Designing a minibinder against a Type IV pilus biogenesis protein from Rhodobacterales

Target sequence, possibly a single domain of the protein: MATPEATPDNVAALATQQIPPQGHDPVLIGTFGPDTDARALLRLPSGRIERVASGDRLAGMQITAIAPGLLHAIRRGQSVTLTIPGE

Starting binder: SGYYNNFHRGKDPKDRKKVDKLNEKMMNIGKKGLSKKEAEKELLPIMKEFAKIGKKVGVSPDDTIAMLKAILDDFFDEDFDELLEKLKKLIN

Here is the predicted structure of the unmutated complex.
Amino acid sequence: MATPEATPDNVAALATQQIPPQGHDPVLIGTFGPDTDARALLRLPSGRIERVASGDRLAGMQITAIAPGLLHAIRRGQSVTLTIPGE
Amino acid sequence: SGYYNNFHRGKDPKDRKKVDKLNEKMMNIGKKGLSKKEAEKELLPIMKEFAKIGKKVGVSPDDTIAMLKAILDDFFDEDFDELLEKLKKLIN
């Protein structure tokens, strides 16, 4: 079963049947680049590291903006905001 | 003038400021137009300082290397993968 990043009902069903836990959001490792072309590194639940920019799609998220220490995205119509851990 | 230095990890603003300074040093080395070997010589101590801060604030070696690679790719046309592997062995 895919790991949907979905509505509360869907999340409850996943917890009941199988833990694709997971629905765990990627971890924002850092942001970098010129302010006109900001990029971010994300660590996925798999452990893999991905480089993303605004406009990219990753892990069911549409990346909409990257700013210092912040990443904004939309997943299934809902806002997602990632910050660097330890803040 | 518009490059922001964003290895933003950790709670201590002093550590974040130190990382910003190290990013600026790497950027300035990139502007010198040095040969790869000359650049590696100047970069290694700066990368070691970056890794020290990463370790202090709980960033894994893999994440530290990934951030350094991303930053170096912005400042240099050449890749420094061999140097990054050398550093990774030193900090693991």

All structures here come from modelling, and each effect on binding is a prediction drawn from those models rather than a measurement.

The first mutant is H8Y+R9Y+D62N+D74L. In the starting binder, H8 grazes target I84 and E87, R9 rests on target P85, D62 brushes target R43, and D74 forms salt bridges with target R39 and R51. The combination is predicted to weaken binding. Y8 gains a backbone hydrogen bond to target I29 and L74 meets target F32, but Y9 comes away, and binder M67 loses target F32 and L41. The new contacts probably cannot repay the lost packing and salt bridges.

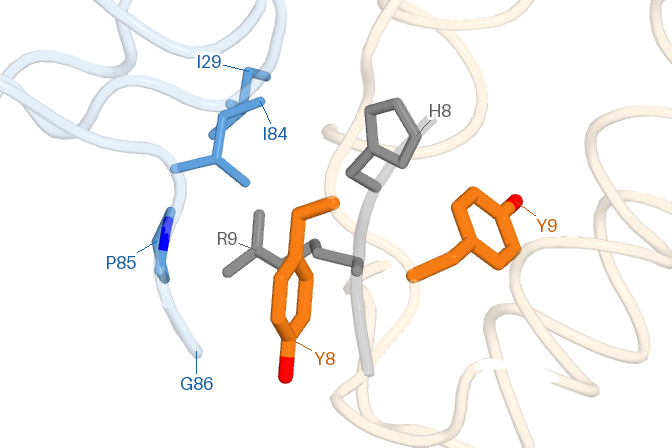
H8Y and R9Y near target I29, I84, P85 and G86, with the old binder overlaid on the new pose (old side chains gray, new ones orange, target residues blue). Throughout, dashed lines are the polar contacts of just the one model drawn; the text follows the consensus of the predictions, so the two can differ.

Y3L replaces a tyrosine in the binder's N-terminal loop that lies against target G33 and P34. This mutant underperforms in silico. L3 finds no lasting contact, and the backbone hydrogen bonds from binder G2 to target D35 and binder Y4 to target G33 disappear. The replacement seems to unsettle its neighbours without offering anything in return.

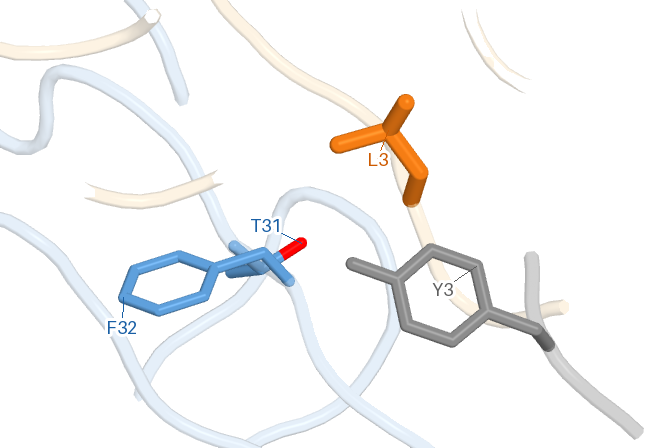
Y3L near target T31 and F32, with the old binder overlaid on the new pose.

Y3V puts a short, branched side chain in place of the same ring over target G33 and P34. It is predicted to bind much worse. V3 only skims G33, so it probably lacks the reach to cover the surface that tyrosine did.

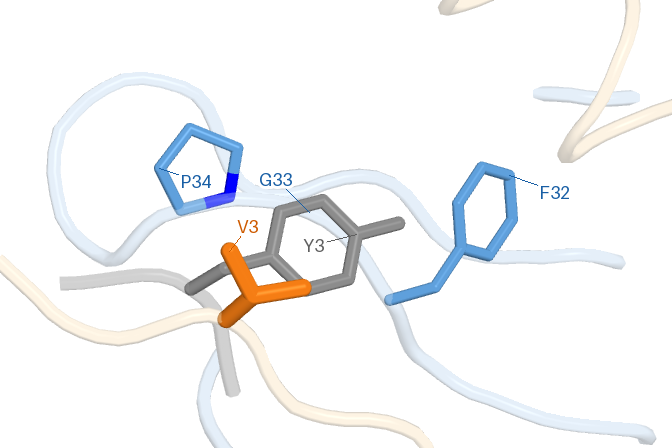
Y3V with target F32, G33 and P34.

Y3S+N6L+K11Y+D74Y again changes binder Y3 and the salt-bridging D74. It also replaces N6, which hydrogen-bonds through its backbone to target T31 and touches target P68, and K11, which grazes target G86. The result is a far poorer predicted binder. The model cannot place it reliably, so there are no new contacts to interpret, though giving up both loop packing and salt bridges is a plausible cause.

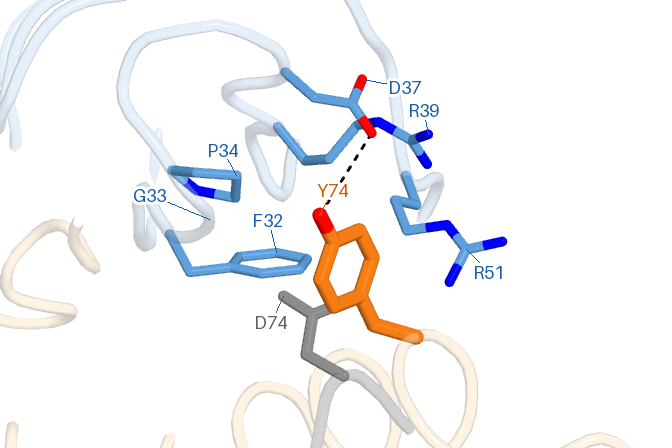
D74Y with target F32, G33, P34, R39 and R51.

In G2E+Y3I+N6F+R16Y, binder G2 starts with a backbone hydrogen bond to target D35, Y3 and N6 have the contacts just described, and R16, in the first helix, has no regular partner. Predicted binding weakens sharply. F6 keeps the bond to target T31 and spreads over target G30, F32 and L41, but E2 and I3 make only glancing contact, and binder M67 loses F32. The looser start of the loop may outweigh the added hydrophobic packing.

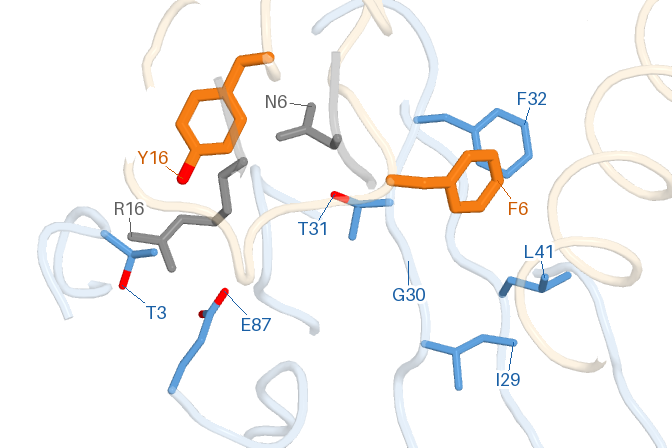
N6F and R16Y with target I29, G30, T31, F32, L41 and E87.

G2A+R9E+D62G+A66I alters binder contacts with target D35, P85, R43 and I49, respectively. It underperforms badly in silico, and no dependable complex emerges. Glycine may loosen the binder's third helix, and isoleucine may crowd the spot where A66 meets target I49, but these are guesses.

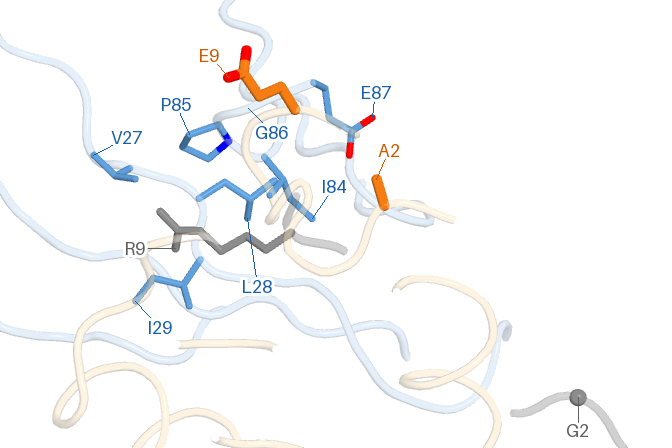
G2A and R9E, overlaid on the earlier design's pose, with target I29, I84, P85 and E87.

H8W+R9V+D63W+A70Y changes the two loop residues near target I84 and P85, along with two in the third helix. There, D63 touches target I29 and pairs with target R43, while A70 sits against target F32 and L41. This mutant is predicted to bind far worse. Its placement is uncertain, though large rings could plausibly keep the helix from lying close to the target's strands.

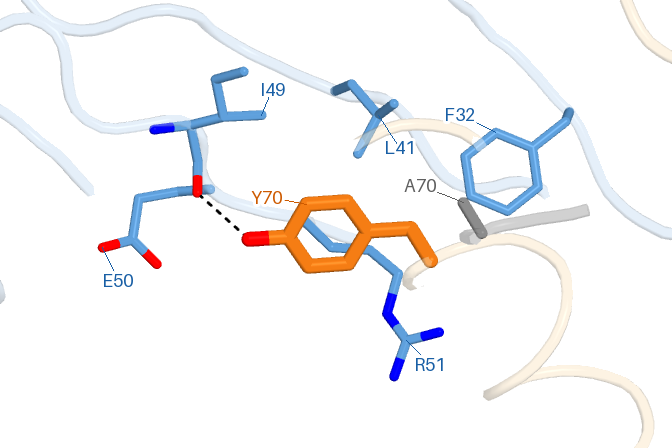
A70Y with target F32, L41, I49 and R51.

Y4W+F7L+A70I replaces binder Y4, which contacts target T31, F32, D35 and P68 and bonds to the G33 backbone. It also changes F7, lightly touching target T31, and A70, beside target F32 and L41. The set is predicted to weaken binding greatly. Without a trustworthy model of the complex, the damage cannot be traced to any one replacement.

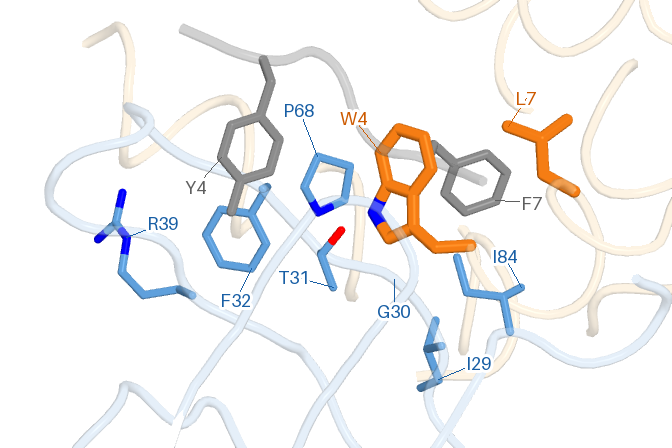
Y4W and F7L, overlaid on the earlier design's pose, with target G30, T31, F32 and P68.

L22I+D63E+I71L pairs two conservative replacements at positions without steady partners with a longer acid at binder D63, the residue against target I29 and R43. This is a much better predicted binder and becomes the incumbent. E63 keeps both contacts and now also lies along R43. Binder D62 gains its own salt bridge to R43 and H8 reaches target P85, although M67 loses target F32 and D74 loses target R51. The extra methylene may let the two acids share the arginine, but I22 and L71 could also contribute by adjusting the binder's fold.

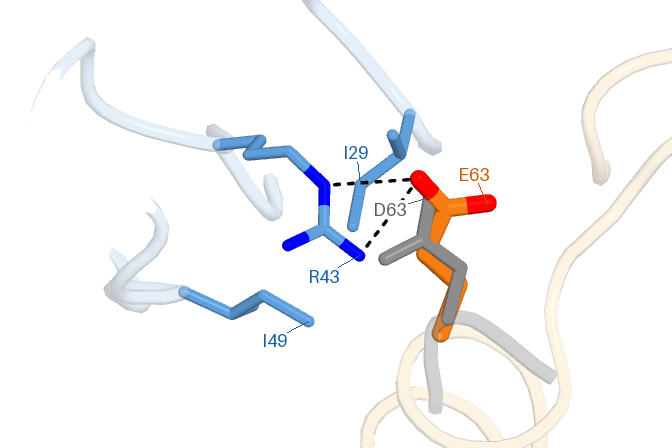
D63E with target I29, R43 and I49.

On this new background, F7L alone changes a loop residue that just brushes target I29 and I84. It is predicted to bind worse than the incumbent. L7 settles against target G30, F32 and L41, while binder H8 loses target I84 and P85. The loop apparently trades one patch for another, and the trade does not pay.

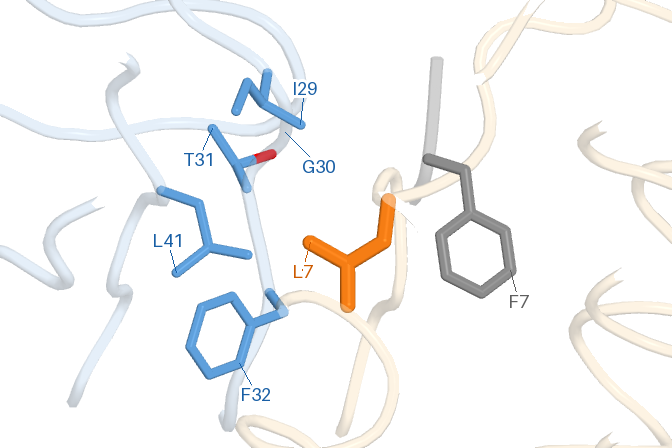
F7L with target I29, G30, T31, F32 and L41.

D74W replaces the binder aspartate that still pairs with target R39. The mutant underperforms in silico. W74 reaches target G33 and P34, but the salt bridge is gone, as is the contact of binder H8 with target P85. This single replacement suggests that an acid suits the arginine-bearing edge of the site better than a large ring does.

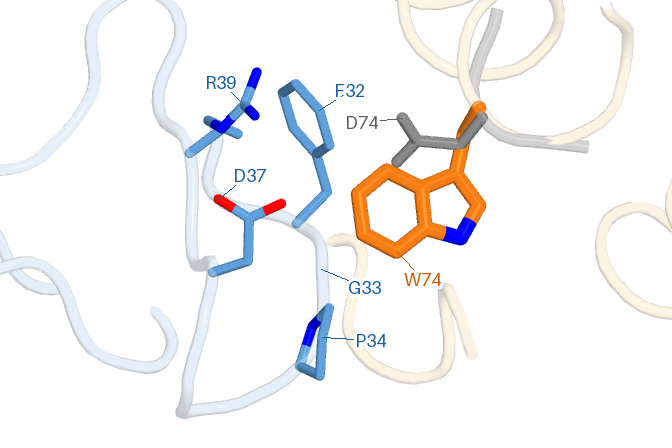
D74W with target F32, G33, P34 and R39.

Y3A strips away the binder ring that covers target G33 and P34. It is a poorer predicted binder. A3 makes only faint contacts, the backbone bonds of binder G2 and Y4 are lost, and Y4 leaves target P68. As with leucine, the loop seems to give up its hold without finding another.

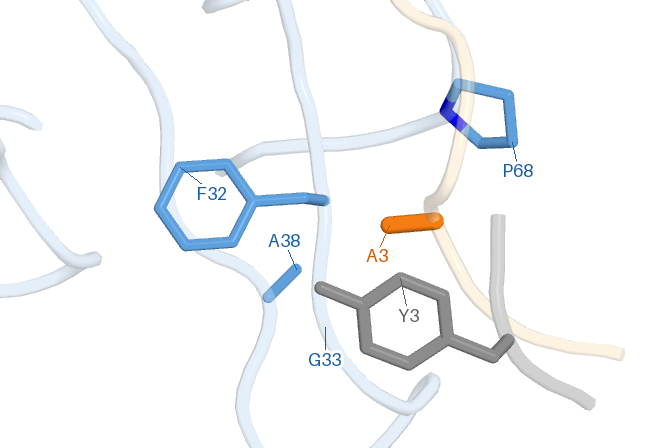
Y3A near target F32, G33, A38 and P68, with the old binder overlaid on the new pose.

F7L+D62W+L71K changes the lightly engaged binder F7, the D62 that now pairs with target R43, and L71, which has no consistent target contact. It is predicted to weaken binding severely, and the model offers no convincing arrangement. Losing a salt bridge and putting charge at a hydrophobic helix position could both add to the cost already seen for F7L.

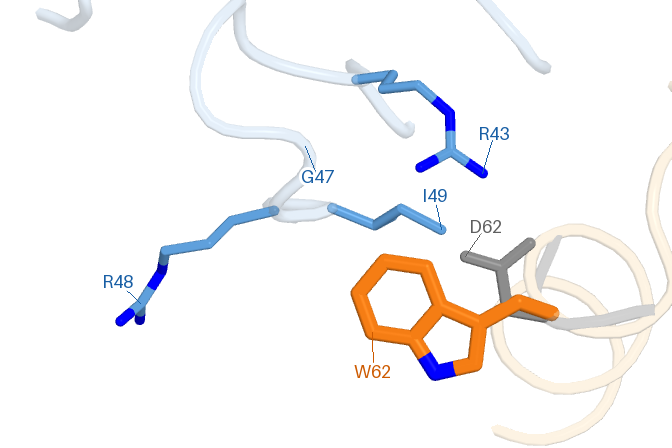
D62W, overlaid on the earlier design's pose, with target R43, G47, R48 and I49.

Y3K puts a long, positively charged side chain in place of the tyrosine on target G33 and P34. It is predicted to strengthen binding and is carried forward as the incumbent. The loop shifts register: K3 takes over from binder G2 the backbone bond to target D35, and Y4 moves onto target P34. Binder N5 takes over from Y4 the backbone bond to target G33 and adds a hydrogen bond to D35. Lysine forms no salt bridge, so it probably helps by favoring this rearrangement, which leucine, valine and alanine do not produce.

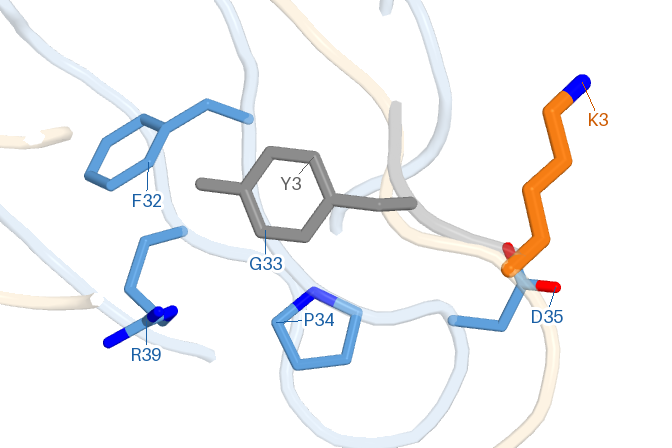
Y3K with target F32, G33, P34, D35 and R39.

F7L+R9S+R16N+A66R starts from this shifted loop, where binder F7 lies across target G30, T31, F32 and L41. Binder R9 and R16 graze target E87, and A66 meets target I49. The mutant is predicted to bind much worse, with no reliable placement. An arginine at 66 may be too bulky beside I49 and be repelled by nearby target R43, though its effect is not isolated.

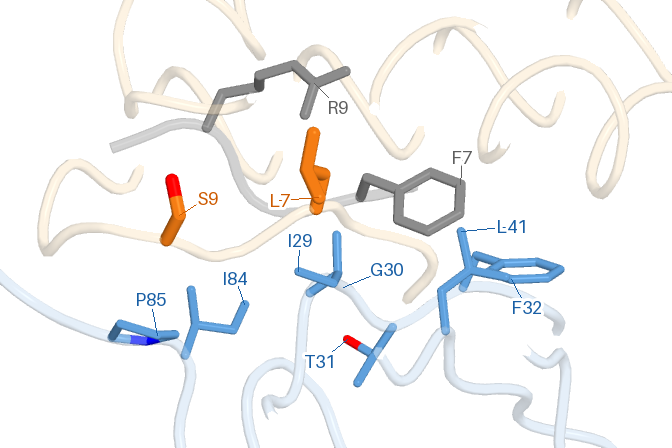
F7L and R9S with target G30, T31, F32, L41, I84 and P85.

S1K+F7M+D74N changes binder S1, which brushes target T36, the well-seated F7, and D74, the partner of target R39. It underperforms by a wide margin in silico. M7 keeps most of the phenylalanine's contacts, but K1 and N74 lack stable partners, and the hydrogen bonds of binder K3 and N5 vanish. Losing that network along with the salt bridge is the likely explanation.

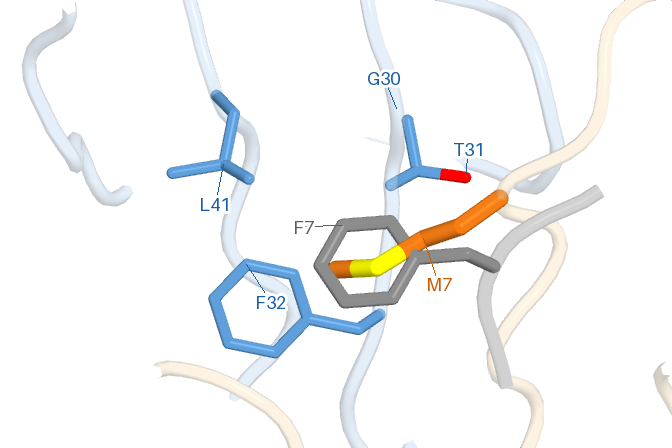
F7M with target G30, T31, F32 and L41.

N6F+F7Y+H8I+I46V replaces three consecutive binder loop residues: N6 grazing target T31, F7 on the patch around target F32, and H8 against target I84. I46, in the second helix, has no regular target contact. This mutant outperforms the incumbent in silico and takes its place. Y7 makes a backbone hydrogen bond to target T31 and rests on target P68, while F6 and I8 touch only lightly. Binder S60 gains a hydrogen bond to target R43, and G10 loses one to target E87. Better pairing along the target's strand may explain the gain, but no single replacement can be credited.

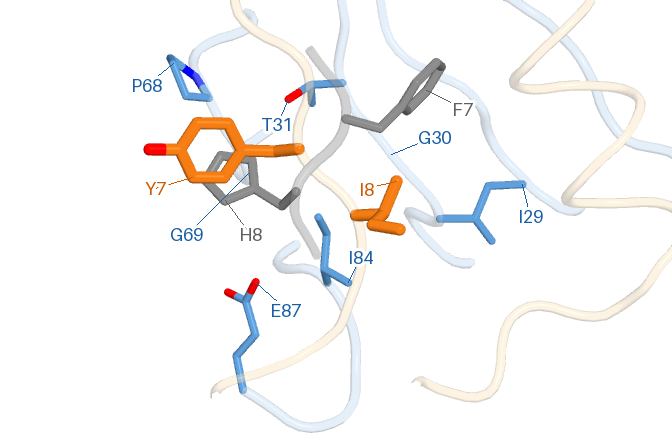
F7Y and H8I with target I29, G30, T31, P68, I84 and E87.

The best design overall carries Y3K+N6F+F7Y+H8I+L22I+I46V+D63E+I71L. It is a far better predicted binder than the start, with a confidently modelled interface.

Final binder: SGKYNFYIRGKDPKDRKKVDKINEKMMNIGKKGLSKKEAEKELLPVMKEFAKIGKKVGVSPDETIAMLKALLDDFFDEDFDELLEKLKKLIN

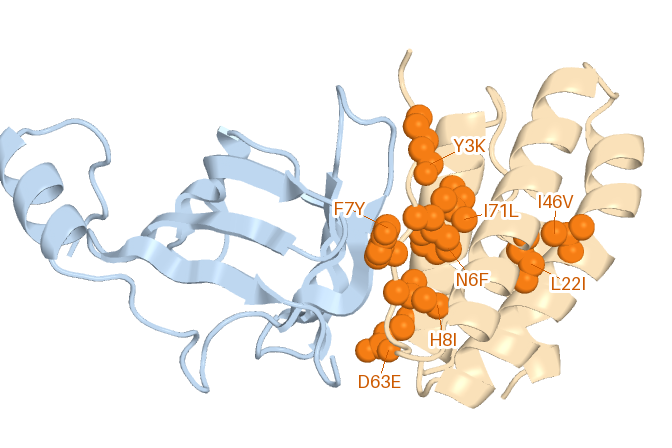
The final complex, with the target pale blue, the binder pale orange and the side chains that differ from the start as orange spheres.

The predictions favor a binder that holds this target with a loop and a helix. In the loop, K3, N5 and Y7 make backbone hydrogen bonds to target D35, G33 and T31, while the rings of Y4 and Y7 cover target P34 and P68. Lysine is the preferred residue tested at position 3, apparently for the loop register it allows. Further along, binder K11 and R16 engage target E87.

On the third helix, the models favor acids facing the target's arginines: D62 and E63 for R43, D73 for R51 and D74 for R39. Between them, binder M67 and the small A66 and A70 fit against target I29, F32, L41 and I49. The changes to avoid are leucine, valine or alanine at binder position 3, leucine at 7, and loss of the acid at 74. Bulk at 66 or 70 also looks risky, though it was tested only in combinations. Extra hydrophobic contact is generally not predicted to help when it costs a salt bridge or the loop's hydrogen bonds.